Client: My target is a YdcH family protein from an unclassified Sphingobium, possibly just one domain. The site centres on a helix end and the following loop, roughly Arg42 to Asp56.

Target: MTLDTRETLDDLFPHDHAVLHALKLHNAHFRTLAQRHHLLTRQIYRIETDIEPACDERLEDLKKERLAILDDMSTLIAQQRS

Starting antibody Fv: VH: QVQLQQSGSEMARPGASVKLPCKASGDTKGFPAVHWVKQRHGHGPEWIGNIILSTGITNYAEKFKNKVTLTVDRSSRTVYMHLSRLTSEDSAVYYCTRRNSLTNRVYWGQGTSLTVSS VL: DILMTQTPLSLPVSLGDQASISCRSSQNLVDDDGNIHLEWYLQRPGQSPKLLIYKVSNRLSGVPDRFSGSGSGTDFTLKISRVEAEDLGIYYCFQRTEHTATFGGGTKLEIK

Predicted starting complex, target first:
Amino acid sequence: MTLDTRETLDDLFPHDHAVLHALKLHNAHFRTLAQRHHLLTRQIYRIETDIEPACDERLEDLKKERLAILDDMSTLIAQQRS
Amino acid sequence: QVQLQQSGSEMARPGASVKLPCKASGDTKGFPAVHWVKQRHGHGPEWIGNIILSTGITNYAEKFKNKVTLTVDRSSRTVYMHLSRLTSEDSAVYYCTRRNSLTNRVYWGQGTSLTVSS
Amino acid sequence: DILMTQTPLSLPVSLGDQASISCRSSQNLVDDDGNIHLEWYLQRPGQSPKLLIYKVSNRLSGVPDRFSGSGSGTDFTLKISRVEAEDLGIYYCFQRTEHTATFGGGTKLEIK
């Protein structure tokens, strides 16, 4: 599986690249959140481009889960800032 | 059922730009993207690109990246295809389409016939 | 971009014949989820293309069972078991991904 979190995470946290790098290296929980965020982002994109079928309710549920994960990652980023 | 309304005919001069509308009516739930297709008279269709309506994110075929820009106006439920620096090669019918990914039905606009001439 | 090559360019038939149309892609169309989004469209004169087959072999609701699709990887075939007059027109294969899509050049099915 190819994980491309650079485009999504770098865009969402454009001033925290050093913090993102440190968390990816040293925080297993953050890596789990980042991978789940990547998988949800890919799945949402495939649904939105008509490649993967889903009803509106499922798409909305996936978007809500992604937001919750983003909130959790935002908390870890804020705690890590020096 | 989703209806896609396009203008019937458009005329333009070489070097100009044009903006082709595709307005969705009816039930648009379950249709997250709009795709565009070019078909010159006597030729097969070509996929141009798409736009995700909720985000405005676009994808373009390589041939069209420097010719076409897709935008969405959510308040009017209209997608626009902007064509720049027109030449006679841009004379074609342009279709917008939507797909229901659960049924795989594809809905086509009636097409806009663009004529680029002096 | 992925290139899609159809053969033959023209396929003359008699009504009742079997017809076979080939489509070859420039790269393997299997995606990371194991799906192949390879489709077949029919375009009759004066109409937009109409979807017949999606994901290689699945007929859209309302498409007669004389149409069947097959193939894998880079090589795909549409077969019509008994050609009827309403089947005449130009057939296009079409590949799509979440980033791009490509039509083949077309195969004209016509009466000889």
């Amino acid at each position: 599986m190819t994980l491309d979190t650079r485009e999504t995470l770098d865009d969402l946290f454009p001033h925290d690249h050093a913090v993102l790098h440190a968390l990816k290296l040293h925080n297993a929980h953050f890596r789990t959140l980042a991978q789940r965020h990547h998988l949800l982002t890919r799945q949402i994109y495939r649904i939105e481009t008509d490649i993967e079928p889903a009803c509106d309710e499922r798409l909305e549920d996936l978007k809500k889960e992604r937001l919750a994960i983003l909130d959790d990652m935002s908390t870890l980023i804020a705690q890590q800032r020096s | 059922q989703v209806q896609l309304q396009q203008s019937g005919s458009e005329m333009a001069r070489p070097g100009a730009s044009v903006k082709l509308p595709c307005k969705a009516s009816g039930d648009t739930k379950g249709f997250p993207a709009v795709h565009w297709v070019k078909q010159r008279h006597g030729h097969g269709p070509e996929w141009i690109g798409n736009i995700i309506l909720s985000t405005g994110i676009t994808n373009y075929a390589e041939k069209f990246k420097n010719k076409v820009t897709l935008t969405v106006d959510r308040s009017s439920r209209t997608v626009y295809m902007h064509l720049s620096r027109l030449t006679s090669e841009d004379s074609a019918v342009y279709y917008c389409t939507r797909r229901n990914s659960l049924t795989n039905r594809v809905y086509w606009g009636q097409g806009t016939s663009l004529t680029v001439s002096s | 971009d992925i290139l899609m090559t159809q053969t033959p360019l023209s396929l003359p038939v008699s009504l009742g014949d079997q017809a076979s149309i080939s489509c070859r892609s420039s790269q393997n169309l299997v995606d990371d989820d194991g799906n192949i989004h390879l489709e077949w469209y029919l375009q009759r004169p004066g109409q937009s293309p109409k979807l017949l087959i999606y994901k290689v072999s699945n007929r859209l609701s309302g498409v007669p069972d004389r149409f069947s699709g097959s193939g894998s990887g880079t090589d795909f075939t549409l077969k019509i078991s008994r050609v009827e007059a309403e089947d005449l027109g130009i057939y296009y294969c079409f590949q799509r991904t979440e980033h791009t899509a490509t039509f083949g050049g077309g195969t004209k099915l016509e009466i000889k």

Consultant: All structures and outcomes here are computed, with nothing measured experimentally. H: and L: mark the heavy and light chains, each numbered sequentially; unprefixed residues are the target's. Each round is compared with the parent sequence, the best design so far.

Client: Suppose I claim H:Ser101Asn + L:Arg96Glu binds better than the parent sequence. Do you agree?

Consultant: I disagree; it is predicted to bind far worse, with no reliable pose. H:Ser101 in CDR-H3 normally touches Pro53, while L:Arg96 in CDR-L3 hydrogen-bonds to the Asp50 backbone and rests against Ile51. Glutamate might repel Asp50, but the two substitutions cannot be separated.

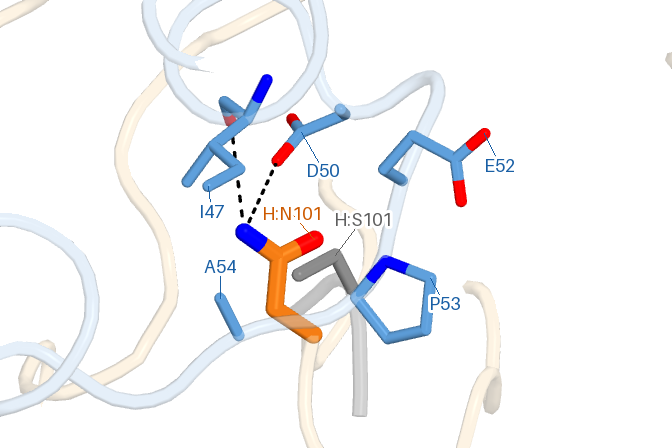
H:Ser101Asn near Asp50 and Pro53, with the old side chain gray, the new one orange and target residues blue. Only one of the repeated predictions is pictured each time, with dashes for its possible hydrogen bonds; a bond that most other predictions lack is treated as absent in the text.

Client: Does H:Ser101Phe impair binding?

Consultant: Yes, predicted binding is severely impaired. No convincing complex forms, so I can only infer that a bulky ring crowds the loop around Pro53.

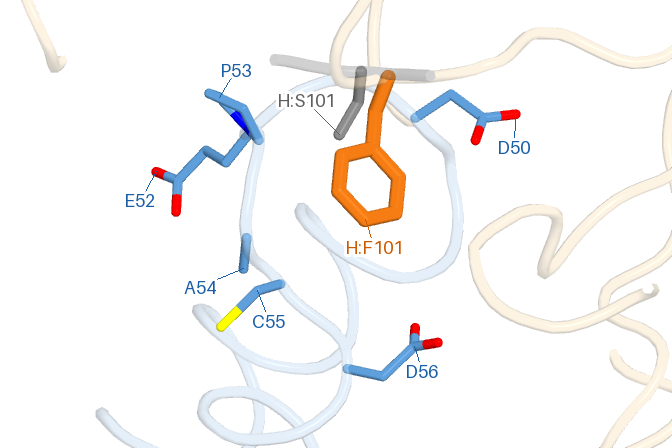
H:Ser101Phe near Pro53 and Ala54.

Client: Does H:Asn59Met undermine what the parent sequence does well?

Consultant: No, it keeps pace in the predictions. This CDR-H2 residue trades a hydrogen bond to Tyr45 for glancing contact with Asp4 and Tyr45, suggesting that bond is dispensable.

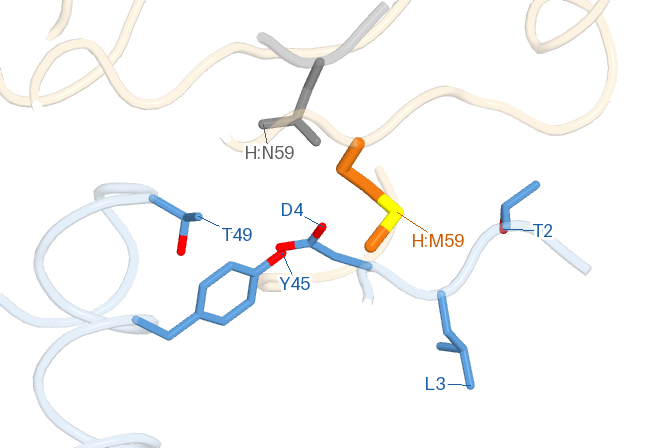
H:Asn59Met near Asp4 and Tyr45.

Client: Would H:Lys29Ile + L:Glu98Leu be preferred?

Consultant: No, the parent sequence is expected to bind far better. H:Lys29 in CDR-H1 only grazes Asp56, but L:Glu98 in CDR-L3 lies against Tyr45 and forms a salt bridge with Arg46. The variant has no dependable pose; losing that bridge is a plausible, unisolated cause.

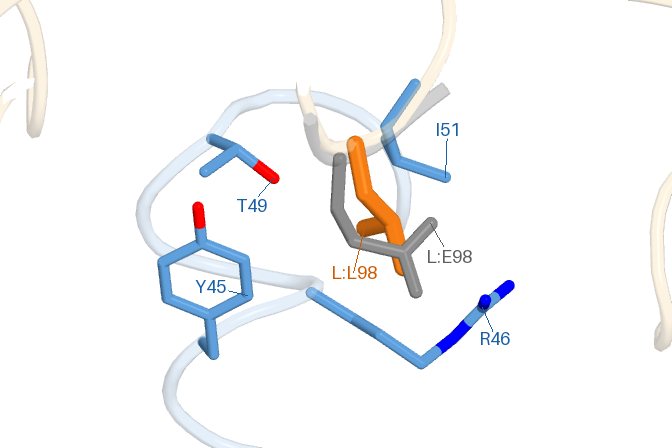
L:Glu98Leu near Tyr45 and Arg46.

Client: Is H:Gly30Ala favourable or unfavourable?

Consultant: Neither; it is modelled as neutral. This CDR-H1 position bonds to Asp56 through its backbone, which alanine preserves.

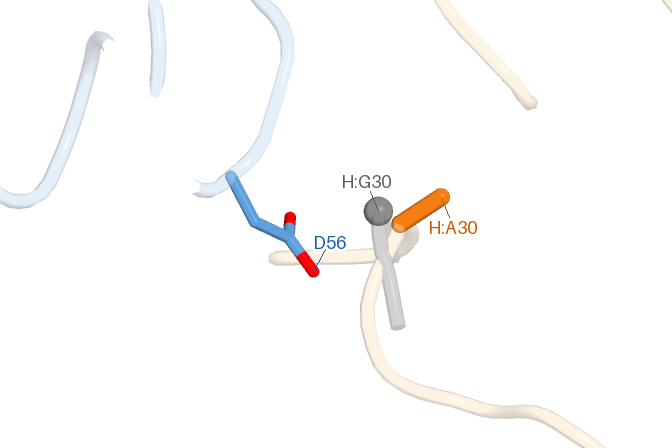
H:Gly30Ala beside Asp56.

Client: What affinity change is expected for H:Gly30Gln + H:Ala33Val?

Consultant: A predicted decrease. Glutamine adds packing on Cys55 and Asp56 and another bond to Asp56, while valine, also in CDR-H1, still only skims the Glu48–Asp50 stretch. Other contacts rearrange: H:Arg99 gains a salt bridge to Asp50, but H:His35 loses its bond there and H:Leu102 leaves Pro53. Extra contacts evidently need not help.

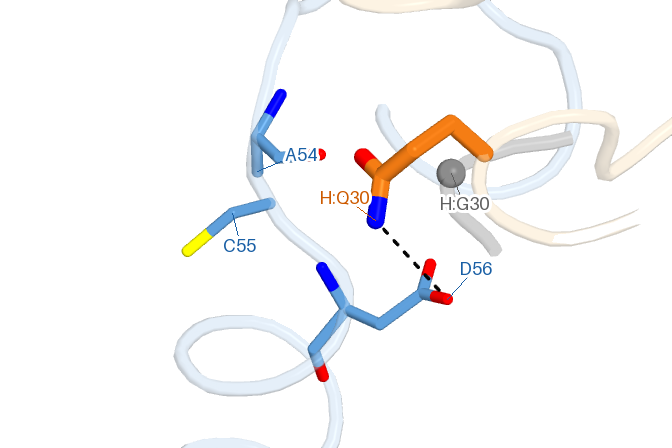
H:Gly30Gln near Cys55 and Asp56.

Client: Would you agree that L:Arg96Gln makes a better binder?

Consultant: No, it is predicted to bind worse. Glutamine keeps both the Asp50 backbone bond and the Ile51 contact, though H:Leu102 slips off Pro53 and Ala54. Arginine's charge or reach may matter beside this acidic loop.

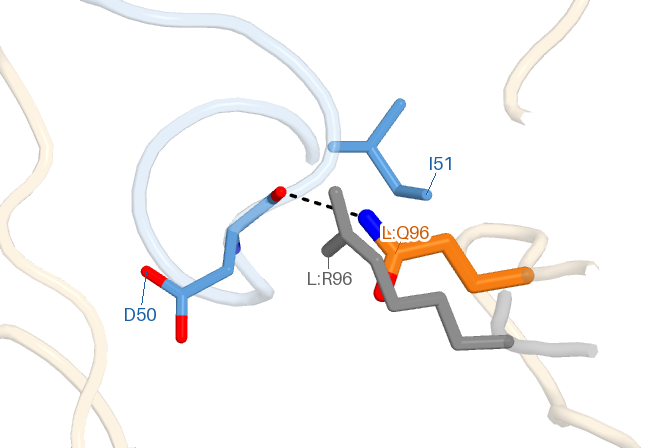
L:Arg96Gln beside Asp50 and Ile51.

Client: Does H:Asn59Arg + L:Asp33Ile impair binding?

Consultant: Yes, heavily, by prediction, and no trustworthy pose emerges. Isoleucine cannot make the salt bridges from L:Asp33 in CDR-L1 to Arg42 and Arg46. H:Asn59 tolerated methionine, but a charged arginine by Tyr45 could also contribute.

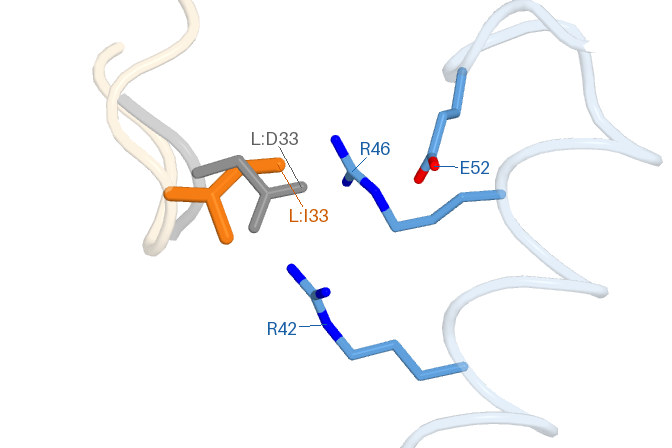
L:Asp33Ile laid onto the parent's pose, near Arg42, Arg46 and Glu52.

Client: Does H:Ala33Ser + L:His99Tyr undermine the parent sequence?

Consultant: No, it builds on it, with better predicted binding, and becomes the new parent sequence. Serine's hydroxyl turns a marginal contact into a hydrogen bond with the Glu48 backbone. In CDR-L3, tyrosine keeps histidine's packing on Tyr45 and also reaches Thr2. Either or both could be responsible.

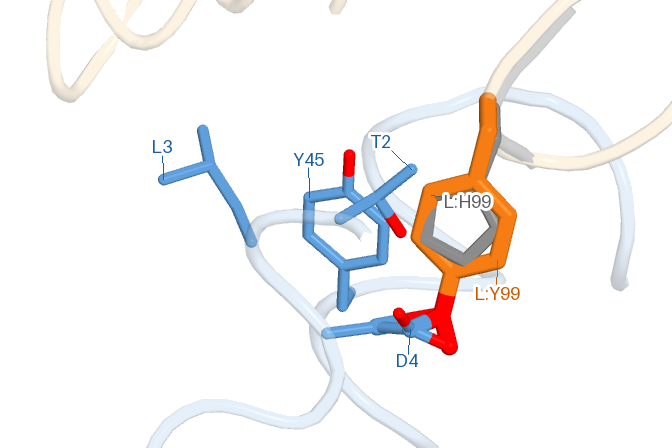
L:His99Tyr near Thr2 and Tyr45.

Client: Would H:Ser33Asn + L:Asn35Asp be preferred?

Consultant: No; neither design is predicted to bind better. The new asparagine bonds to Asp50 instead of Glu48 while H:His35 lets go of Asp50, possibly an even exchange. L:Asp33 also loses its Arg42 bridge. Position L:35 in CDR-L1 makes no steady contact either way.

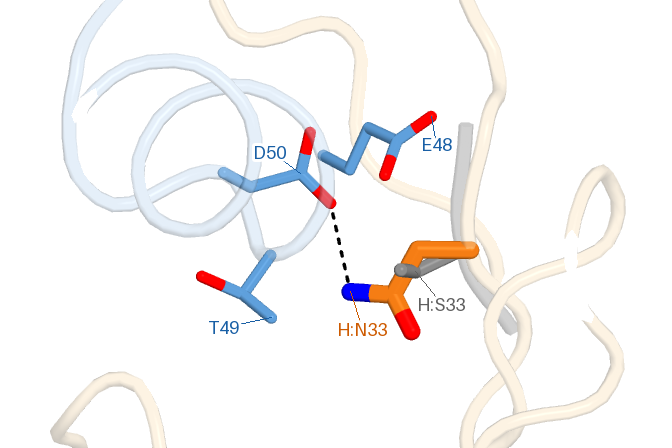
H:Ser33Asn near Glu48 and Asp50.

Client: Is H:Pro32Tyr favourable or unfavourable?

Consultant: Favourable in the predictions, so it joins the parent sequence. This CDR-H1 proline packed only on Glu48. Tyrosine packs on Ile47, Glu48 and Leu59, and hydrogen-bonds to the backbone of Ala54, Cys55 and Asp56 and to the Asp56 side chain. A ring tipped with a hydroxyl seems to suit this partly greasy, partly polar recess. H:Lys29 also settles against Asp56.

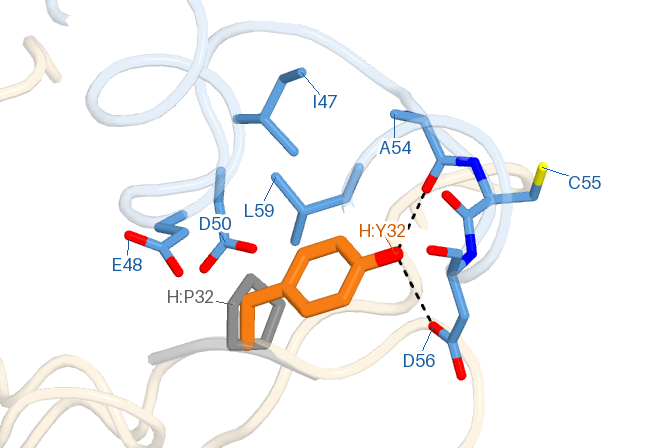
H:Pro32Tyr among Ile47, Glu48, Asp56 and Leu59.

Client: What affinity change do you expect from L:Arg96Tyr?

Consultant: A computed decrease. Tyrosine keeps Ile51 but loses the Asp50 backbone bond, and the pose shifts. CDR-H1 gains bonds to Asp50 while giving up contacts with Cys55 and Asp56. Arginine may help hold the binder in register.

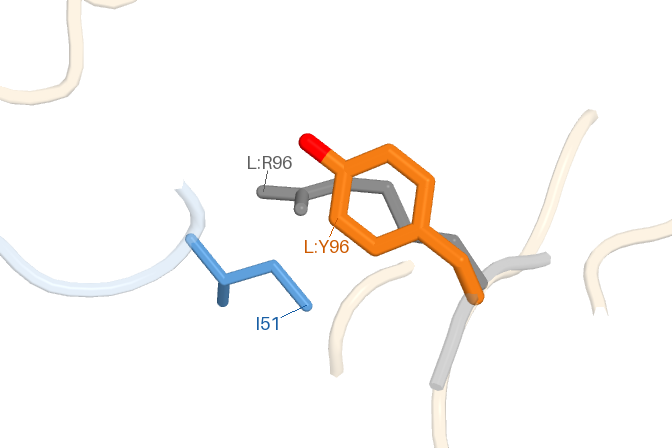
L:Arg96Tyr beside Ile51, with the old binder laid onto the new pose.

Client: My next claim is that H:Arg99Tyr + L:Arg96Lys binds better. Agree or disagree?

Consultant: Disagree; the prediction is worse. In CDR-H3, tyrosine packs on Asp50 as arginine did, but without the complementary charge. Lysine stays positive and touches Ile51, yet misses the Asp50 backbone. Charge alone may not suffice at L:96, though the pairing obscures that.

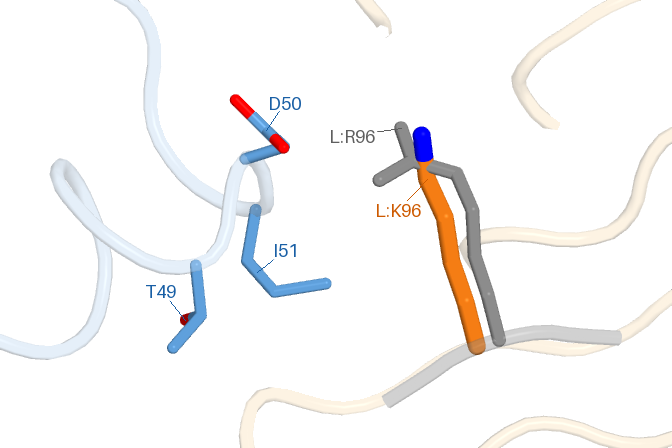
L:Arg96Lys near Asp50 and Ile51.

Client: Does H:Ile52Leu + L:Thr97Val impair binding?

Consultant: Yes, modelled binding is impaired. Leucine in CDR-H2 covers Tyr45, Glu48 and Thr49 as isoleucine did, and valine in CDR-L3, like threonine, only brushes Ile51. Those contacts don't explain the decline, though elsewhere L:Arg96 leaves Ile51 and L:Glu98 loses its backbone bond to Tyr45.

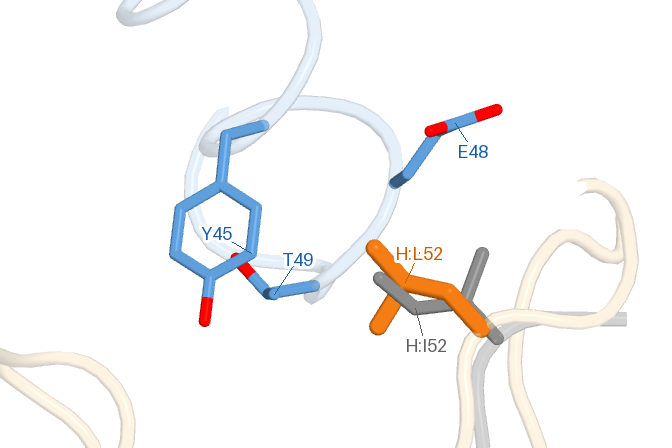
H:Ile52Leu against Tyr45, Glu48 and Thr49.

Client: Does H:Tyr32Leu + H:Ser101Asn undermine the parent sequence?

Consultant: Yes, it is predicted to weaken binding. Leucine retains tyrosine's packing but none of its hydrogen bonds. Serine by now bonds to the Ala54 backbone; asparagine keeps that and adds bonds to Ile47, Glu52 and Asp50, so it can fit here. Those gains apparently fail to offset the losses, which include the H:Gly30 and H:His35 bonds.

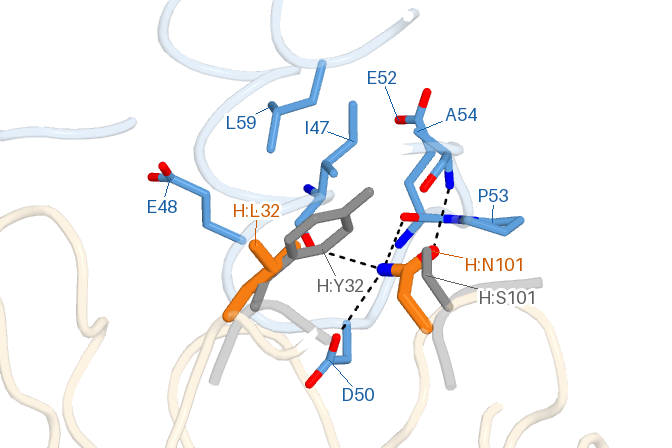
H:Tyr32Leu and H:Ser101Asn near Ile47, Asp50, Ala54 and Leu59.

Client: Would H:Ile52Leu + H:Leu102Phe be preferred?

Consultant: No, the parent sequence is expected to bind better. Leucine again keeps isoleucine's partners, and phenylalanine in CDR-H3 adds Pro53 to Ala54 and Cys55. However, H:Tyr32 loses its bond to Cys55, and H:His35 its bond to Asp50. Both pairs containing H:Ile52Leu fall short, hinting that isoleucine's shape matters without isolating it.

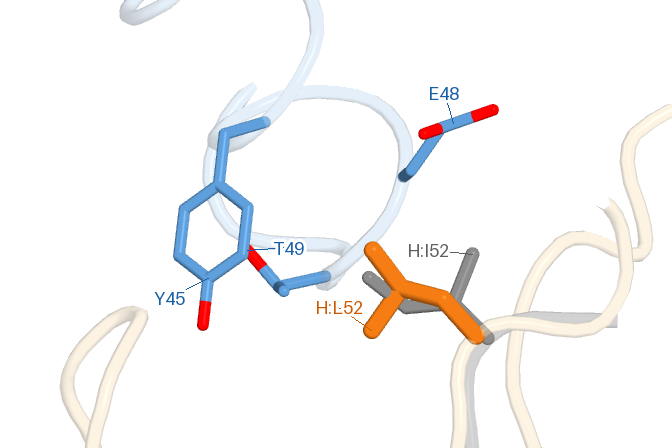
H:Ile52Leu beside Tyr45, Glu48 and Thr49.

Client: Is L:Asp32Thr favourable or unfavourable?

Consultant: Neither; it looks neutral in the predictions. This CDR-L1 aspartate scarcely meets Arg42, whereas threonine hydrogen-bonds to it, perhaps making up for the lost charge.

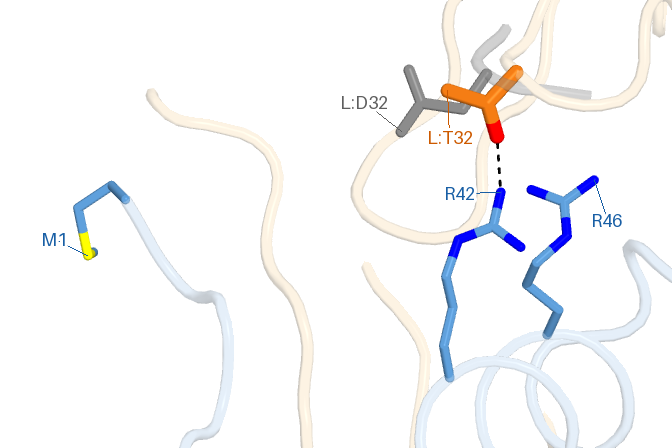
L:Asp32Thr near Arg42 and Arg46.

Client: And the expected affinity change for H:Ile52Asn?

Consultant: A predicted decrease. Asparagine bonds to Glu48 but abandons Tyr45 and Thr49, and H:Tyr32 loses its bonds to Ala54 and Cys55. A well-fitted hydrophobic side chain seems worth more here than a polar bond.

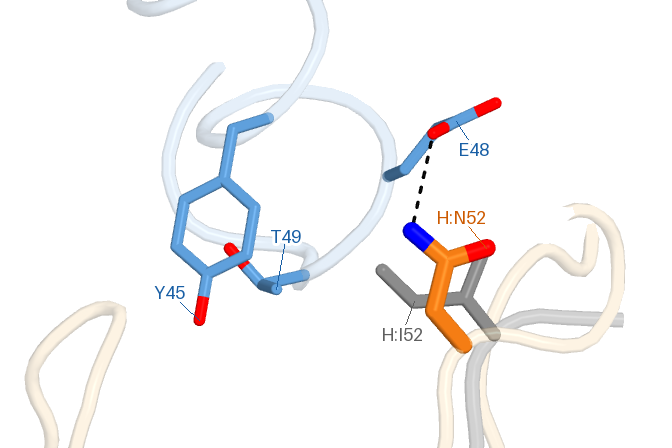
H:Ile52Asn near Tyr45, Glu48 and Thr49.

Client: Which design is best overall?

Consultant: The one carrying H:Pro32Tyr + H:Ala33Ser + L:His99Tyr. It is predicted to bind far better than the starting design, with a confidently modelled interface.

Final design: VH: QVQLQQSGSEMARPGASVKLPCKASGDTKGFYSVHWVKQRHGHGPEWIGNIILSTGITNYAEKFKNKVTLTVDRSSRTVYMHLSRLTSEDSAVYYCTRRNSLTNRVYWGQGTSLTVSS VL: DILMTQTPLSLPVSLGDQASISCRSSQNLVDDDGNIHLEWYLQRPGQSPKLLIYKVSNRLSGVPDRFSGSGSGTDFTLKISRVEAEDLGIYYCFQRTEYTATFGGGTKLEIK

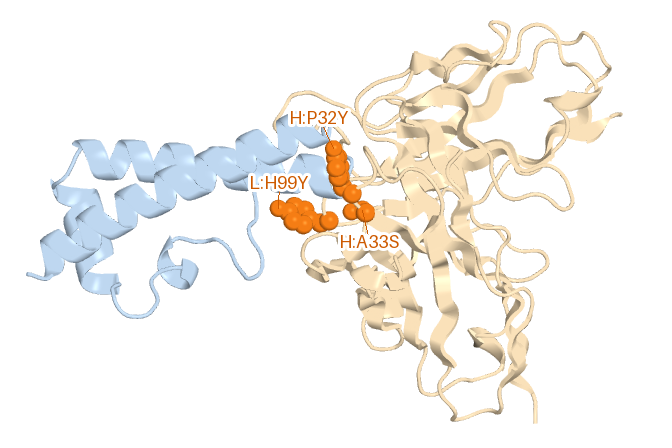
The whole final complex, target pale blue and binder pale orange, with side chains that differ from the start as orange spheres.

Client: So what does this target want from a binder?

Consultant: The predictions favour tyrosine at H:32, packing between Ile47 and Leu59 while bonding to the Ala54–Asp56 stretch. They favour isoleucine at H:52 over Tyr45 and Thr49, and arginine at L:96 against Asp50 and Ile51. Serine at H:33 and tyrosine at L:99 are supported as a pair. Keep the acidic L:Asp31, L:Asp33 and L:Glu98 facing Arg42 and Arg46, although the first is untested and the others were changed only in pairs.

H:30 accepts alanine, H:59 methionine and L:32 threonine, without predicted gain. Avoid a bulky ring at H:101, hydrophobic replacements for the salt-bridging acids, and new contacts that come at the expense of the existing bonds to the Asp50–Asp56 stretch.